The target is a YfcL family protein from Gammaproteobacteria.

Target sequence: MTLEQTEQIIDQFVANILANGSDDELFASGYLQGHLDLILKGSQQAQHSFEQFMQRMEQSLSDAYGKNELSQIDRKLVEHCWSELKVKIC

Starting nanobody, numbered sequentially along the chain: QVQLVESGGGSVQAGGSLRLSCAASGSISDLFFLGWYRQAPGKQRELVAAINDTGYIYYADFVKGRFTISRDNAKNTVYLQMNSLKPEDTAVYYCKALVKGASPRSSRTSYWGQGTQVTVSS

Predicted complex (target, then binder):
Amino acid sequence: MTLEQTEQIIDQFVANILANGSDDELFASGYLQGHLDLILKGSQQAQHSFEQFMQRMEQSLSDAYGKNELSQIDRKLVEHCWSELKVKIC
Amino acid sequence: QVQLVESGGGSVQAGGSLRLSCAASGSISDLFFLGWYRQAPGKQRELVAAINDTGYIYYADFVKGRFTISRDNAKNTVYLQMNSLKPEDTAVYYCKALVKGASPRSSRTSYWGQGTQVTVSS
């Protein structure tokens, strides 16, 4: 899968949540989107493979979880949202 | 507490334009979602357009190309520019806002405006 195709799938995933999502899903997808935008742009500039992009995403989220920015409940919402998106891009 | 006040509704002929405004006031420092919804008589409320705090914008398929959502952060106001209006756009238009709260179980609070009527005659 190319990073361009990945970006299109991410955009459709976020758009669907904007249209149909619960308040919790809107929060989780917005948090996830902040990481996705940063990491995807960096990977496009560095001409990374899809696998390198995925590894960077997992590291970025792992680092954020370690900062205790999110409550346990909100972290689980973000983790769930990420796992749902991964089904669509992996 | 957050209050949402819609304005800009009214009656126009088909092909006309209206600009809706939704002014948010109160404890709004952590708004992360603003959306316009509409409800015609006998129908379910449906999303028209939305914008989140990262600037991502969604338009429903039925309004793409005719409506534009925008946000003025300084005024805490979201707008819906509605062009090329059709009789099927006749509905009450509602603004919805989501605000981050202080605790995990109340970390997100939704607010709705009272609505503004849009009527498009042929």

All structures and binding outcomes here are computer predictions, not measurements.

The Y58L mutant ranks about the same as the starting design, which remains the incumbent. Tyr58, in the binder's CDR2, rests against target Leu18 and Ala19. Leucine keeps both contacts and adds target Ala15, so the aromatic ring appears dispensable on this nonpolar patch.

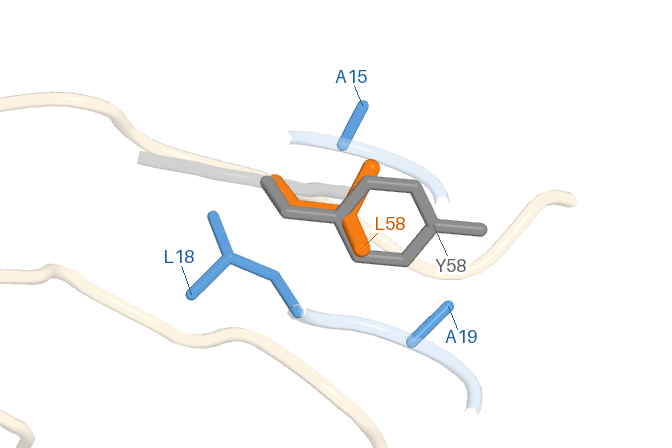
Y58L beside target Ala15, Leu18 and Ala19, with the old side chain in gray, the new one in orange and target residues in blue. Only one of the repeated predictions is pictured each time, with dashes for its possible hydrogen bonds; the discussion ignores those that don't recur across predictions.

Y56D/Y58L/S110A ranks worse and cannot be placed reliably on the target. In the incumbent, CDR2 Tyr56 hydrogen-bonds to the backbone of target Asp11 and covers Val14, Ala15, Leu18 and Gln33, while CDR3 Ser110 grazes target Asp23. Aspartate would shrink that coverage and bring a like charge near Asp11, a plausible cause that this triple swap does not isolate.

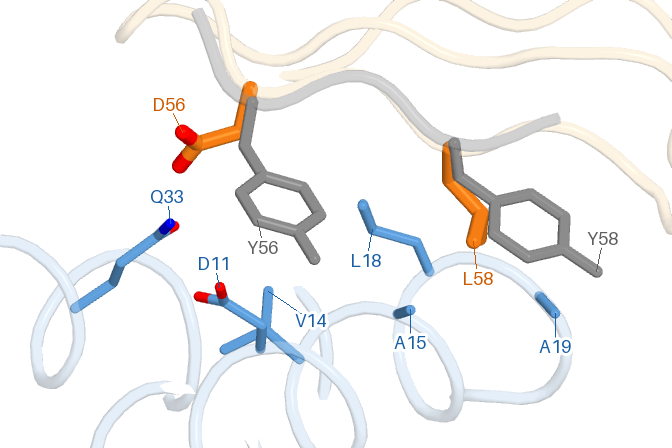
Y56D/Y58L overlaid on the earlier pose, near target Asp11, Ala15, Leu18 and Gln33.

F32L, in CDR1, ranks better and becomes the incumbent. Phe32 lies against target Leu26 and Phe27, whereas Leu32 has no steady contact and the binder shifts. Framework Tyr37 gains a hydrogen bond to the backbone of target Leu18, and binder Ser110 gains one to target Asp23, although binder Thr54 loses its bond to target Gln33. The benefit probably comes from this repositioning.

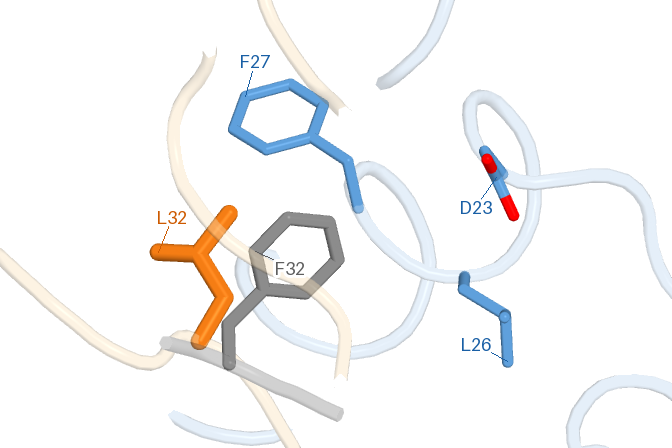
F32L with target Asp23, Leu26 and Phe27.

With S110N, the design ranks far worse. Ser110 hydrogen-bonds to target Asp23 in the incumbent, and the mutant has no dependable binding pose. Asparagine can also donate a hydrogen bond, so its greater length may be the problem.

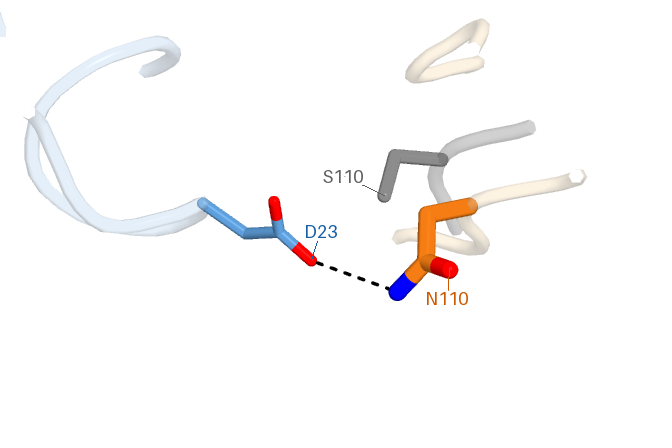
S110N next to target Asp23.

Y58S leaves the ranking essentially unchanged and is not kept. Tyr58 now contacts target Asp11, Ala15 and Leu18, while serine only brushes Leu18. Giving up that packing costs little, which again suggests that the ring contributes little.

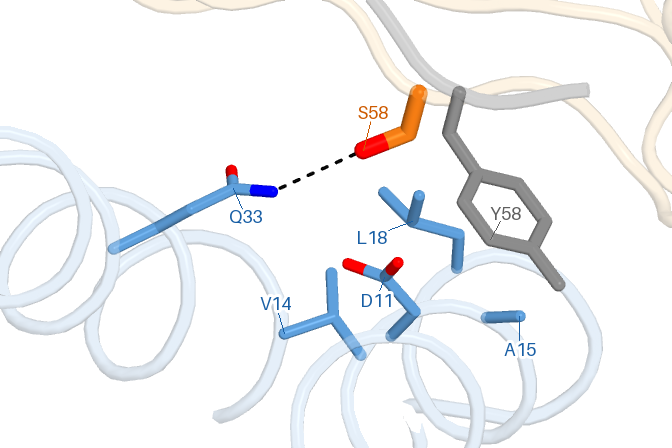
Y58S facing target Asp11, Ala15 and Leu18.

Y56R/Y58T/S106E ranks better, and all three swaps are carried forward. Where Tyr56 hydrogen-bonds to target Asp11, Arg56 forms salt bridges with both Asp11 and Asp37. Thr58 retains contact with target Ala15 and Leu18, and CDR3 position 106 has no steady contact before or after. Pairing a positive charge with the acidic patch is the likeliest explanation, though the swaps are tested together.

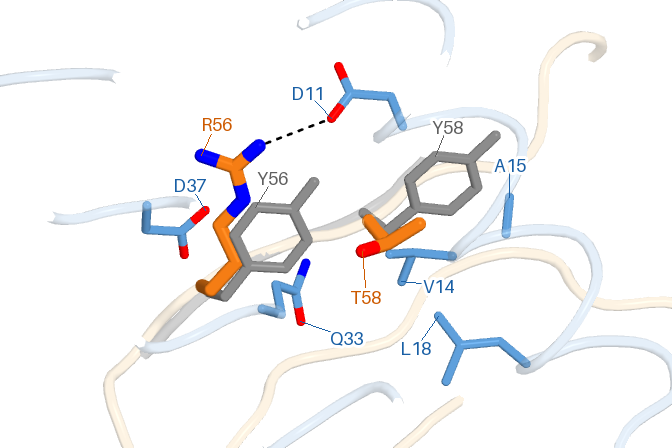
Y56R/Y58T among target Asp11, Ala15, Leu18, Gln33 and Asp37.

The CDR3 mutant S107G ranks about level with the incumbent, which stays. Ser107 only skims target Asp24 and glycine makes no lasting contact, as expected of a peripheral position.

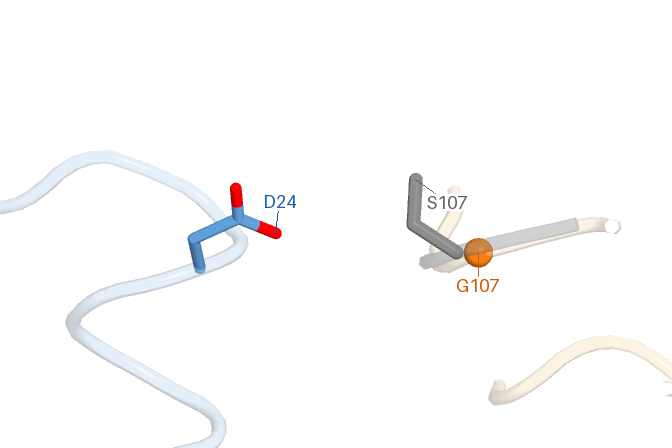
S107G near target Asp24.

L34M/D53S/K100R/R108Y ranks better and takes over as the incumbent. In CDR3, Tyr108 gives up the salt bridges of Arg108 to target Asp24 and Asp74 but stays against Phe27, and Arg100 just reaches target Glu69. Binder positions 34 and 53 have no steady contact in either form. Elsewhere, binder Leu32 meets target Phe27, and binder Asn52 and Thr54 gain hydrogen bonds to target Asp37. These gains may outweigh the lost salt bridges, but no single swap can be credited.

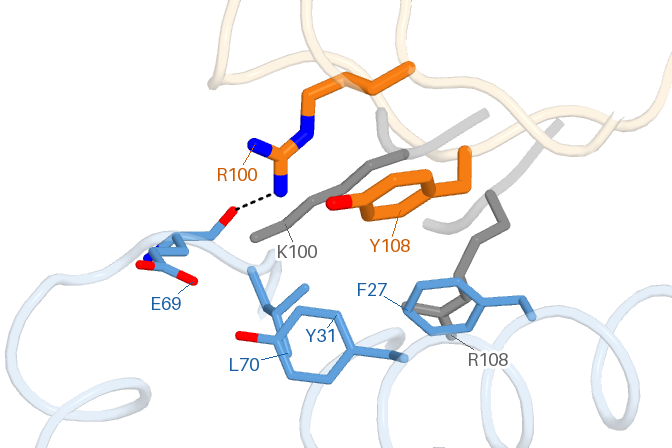
R108Y/K100R with target Phe27, Tyr31, Glu69 and Leu70, the old binder overlaid on the new pose.

T58H ranks worse. Thr58 sits on target Ala15 and Leu18, whereas histidine reaches Asp11, Val14 and Leu18 and hydrogen-bonds to Gln33. The added contacts do not explain the decline. Size alone is an unlikely cause, since tyrosine is tolerated earlier, but histidine may interfere with binder Arg56, which now also engages target Asp11.

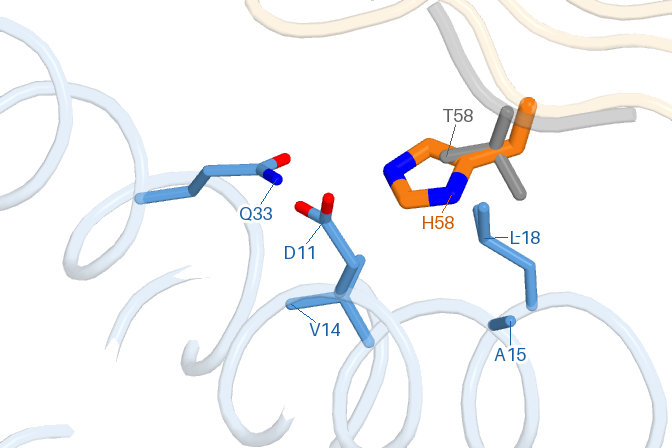
T58H beside target Asp11, Val14, Leu18 and Gln33.

A single CDR3 swap, L98E, ranks far better and is adopted. Leu98 contacts target Leu26 and Phe27, while Glu98 keeps only Phe27 and forms no salt bridge with the target. Its own contacts therefore leave the large gain unexplained. In the new incumbent, binder Leu32 and Tyr108 both lie against target Phe27 and Tyr31, so an indirect effect on neighboring packing is possible.

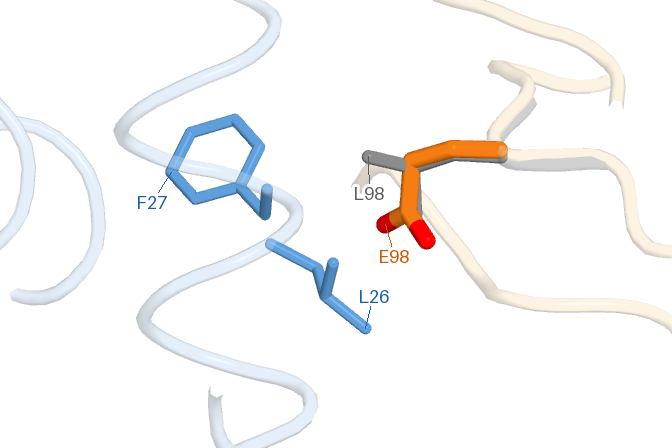
L98E with target Leu26 and Phe27.

L32I/R56E/Y108W ranks far worse, with no well-defined pose. The incumbent's Arg56 bridges to target Glu7, Asp11 and Asp37, all of which would be expected to repel glutamate. The differently branched Ile32 and the larger Trp108 may also fit poorly around target Phe27 and Tyr31, and these effects cannot be separated.

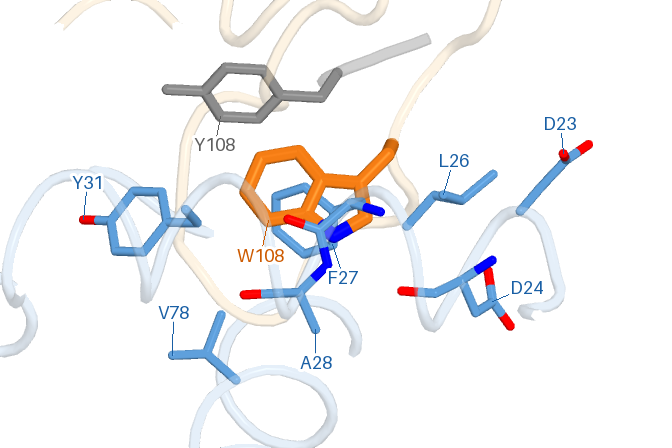
Y108W overlaid on the earlier pose, near target Asp24, Phe27 and Tyr31.

R56F alone also ranks far worse and leaves the binder's placement uncertain. Phenylalanine offers bulk but no charge to replace the salt bridges to target Glu7, Asp11 and Asp37. This supports a central role for Arg56 in predicted binding.

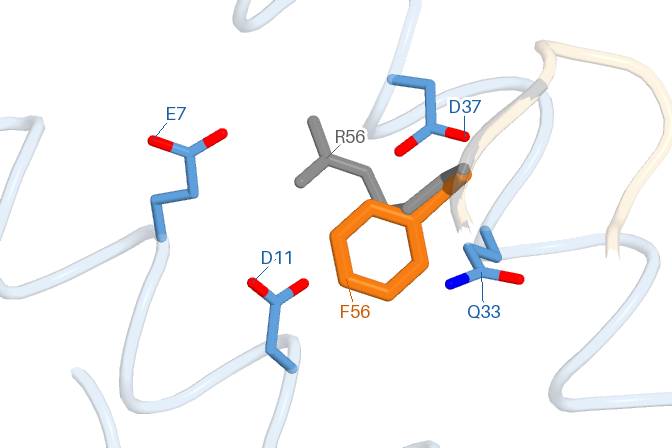
R56F overlaid on the earlier pose, facing target Glu7, Asp11, Gln33 and Asp37.

For S110T the ranking hardly moves, and the incumbent stands. Both serine and threonine make only glancing contact with target Asp23. Binder Lys96 loses its salt bridge to that aspartate, which suggests that the bridge is not essential.

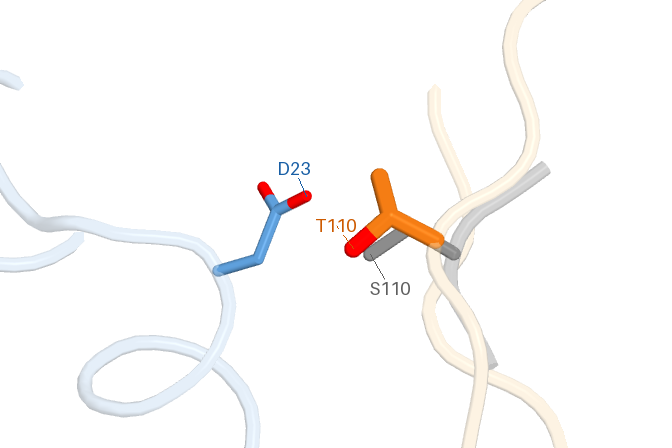
S110T next to target Asp23.

The L32F/T54L/R56F/T58H mutant ranks far worse and settles into no reliable pose. It removes the salt bridges of Arg56 and the Thr54 hydroxyl beside target Asp37, and it enlarges the side chains facing target Phe27 and Leu18. Because R56F is so damaging by itself, little can be inferred about the other swaps.

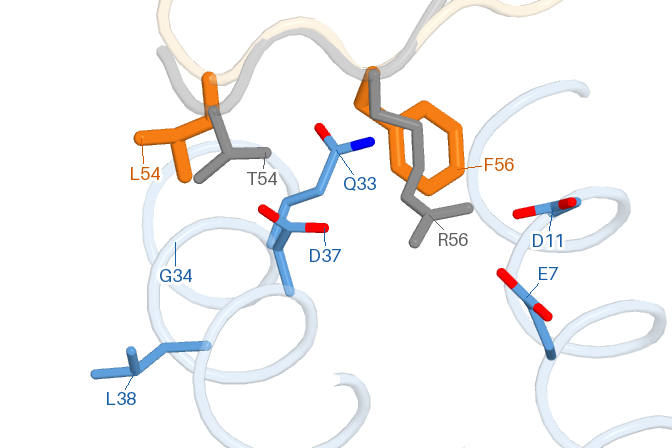
R56F/T54L among target Glu7, Asp11, Gly34, Asp37 and Leu38.

L32V/F33G/S110V ranks far worse too, and its position on the target is unresolved. In the incumbent's CDR1, Leu32 covers target Phe27, Gly30 and Tyr31, and Phe33 spans target Leu18 and Leu26. Shortening one side chain and deleting the other probably hollows out this hydrophobic contact, although Val110 near target Asp23 may contribute.

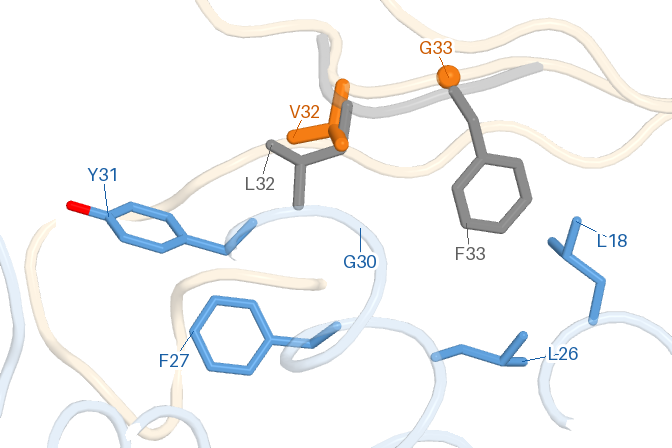
L32V/F33G overlaid on the earlier pose, with target Leu18, Leu26, Phe27, Gly30 and Tyr31.

R56K ranks far worse despite preserving the charge. Lysine keeps the salt bridges to target Glu7 and Asp11 but loses both the bridge and the packing with Asp37. The broad guanidinium group of arginine seems able to span this acidic cluster in a way that a single amino group cannot.

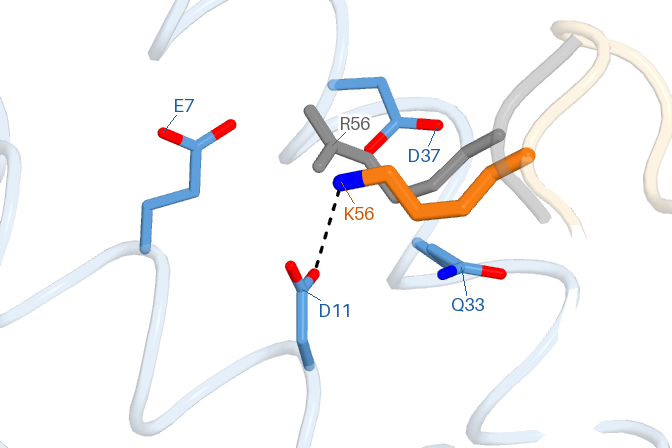
R56K facing target Glu7, Asp11, Gln33 and Asp37.

With T54V/R56Y/E98L, the design ranks far worse. Val54 loses the hydrogen bond to target Asp37, Tyr56 touches target Gln33 and Asp37 without salt bridges, and Leu98 spreads over target Asp23, Leu26 and Phe27. Binder Leu32 comes away from target Phe27, Gly30 and Tyr31, and new contacts from binder Arg100 and Tyr108 to target Asp74 do not compensate. The result agrees with the single swaps that favor Arg56 and Glu98.

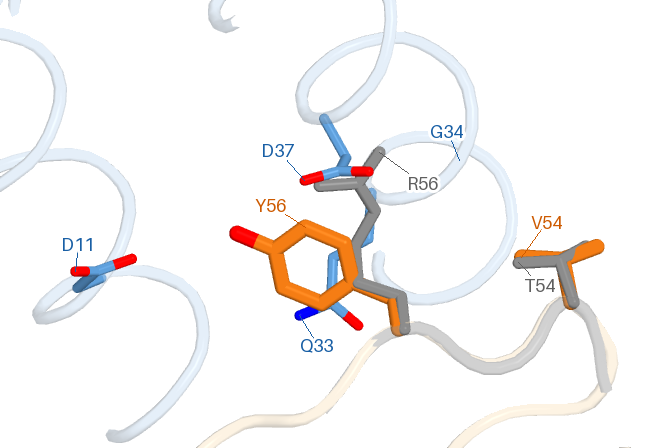
R56Y/T54V with target Asp11, Gln33, Gly34 and Asp37, the old binder overlaid on the new pose.

The best design is the incumbent established by L98E, which carries F32L/L34M/D53S/Y56R/Y58T/L98E/K100R/S106E/R108Y. It ranks far better than the start, and its interface is predicted with confidence.

Final sequence: QVQLVESGGGSVQAGGSLRLSCAASGSISDLLFMGWYRQAPGKQRELVAAINSTGRITYADFVKGRFTISRDNAKNTVYLQMNSLKPEDTAVYYCKAEVRGASPRESYTSYWGQGTQVTVSS

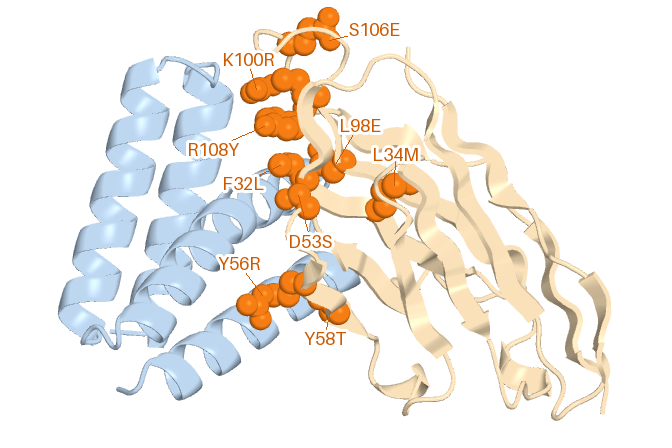
The final complex, with the target in pale blue, the binder in pale orange and side chains that differ from the start as orange spheres.

The predictions favor a binder that engages both the acidic cluster and the nonpolar surface of the target's helices. On the acidic side, they call for arginine at binder position 56, bridging target Glu7, Asp11 and Asp37, with the small polar Asn52 and Thr54 adding hydrogen bonds to Asp37. On the nonpolar side, binder Leu32 and Tyr108 cover target Phe27 and Tyr31. Binder Phe33, Leu47, Ala50 and Thr58 gather around target Leu18, whose backbone is bonded by binder Tyr37. Glutamate is strongly preferred to leucine at binder position 98, for reasons the contacts do not reveal.

Binder position 58 tolerates several side chains in early designs, and position 110 accepts serine or threonine in the final one. The predictions disfavor replacing Arg56, even with lysine, as well as phenylalanine at 32, histidine at 58 and asparagine at 110. Trimming Leu32 and Phe33 also looks costly, although that evidence comes from a combined mutant.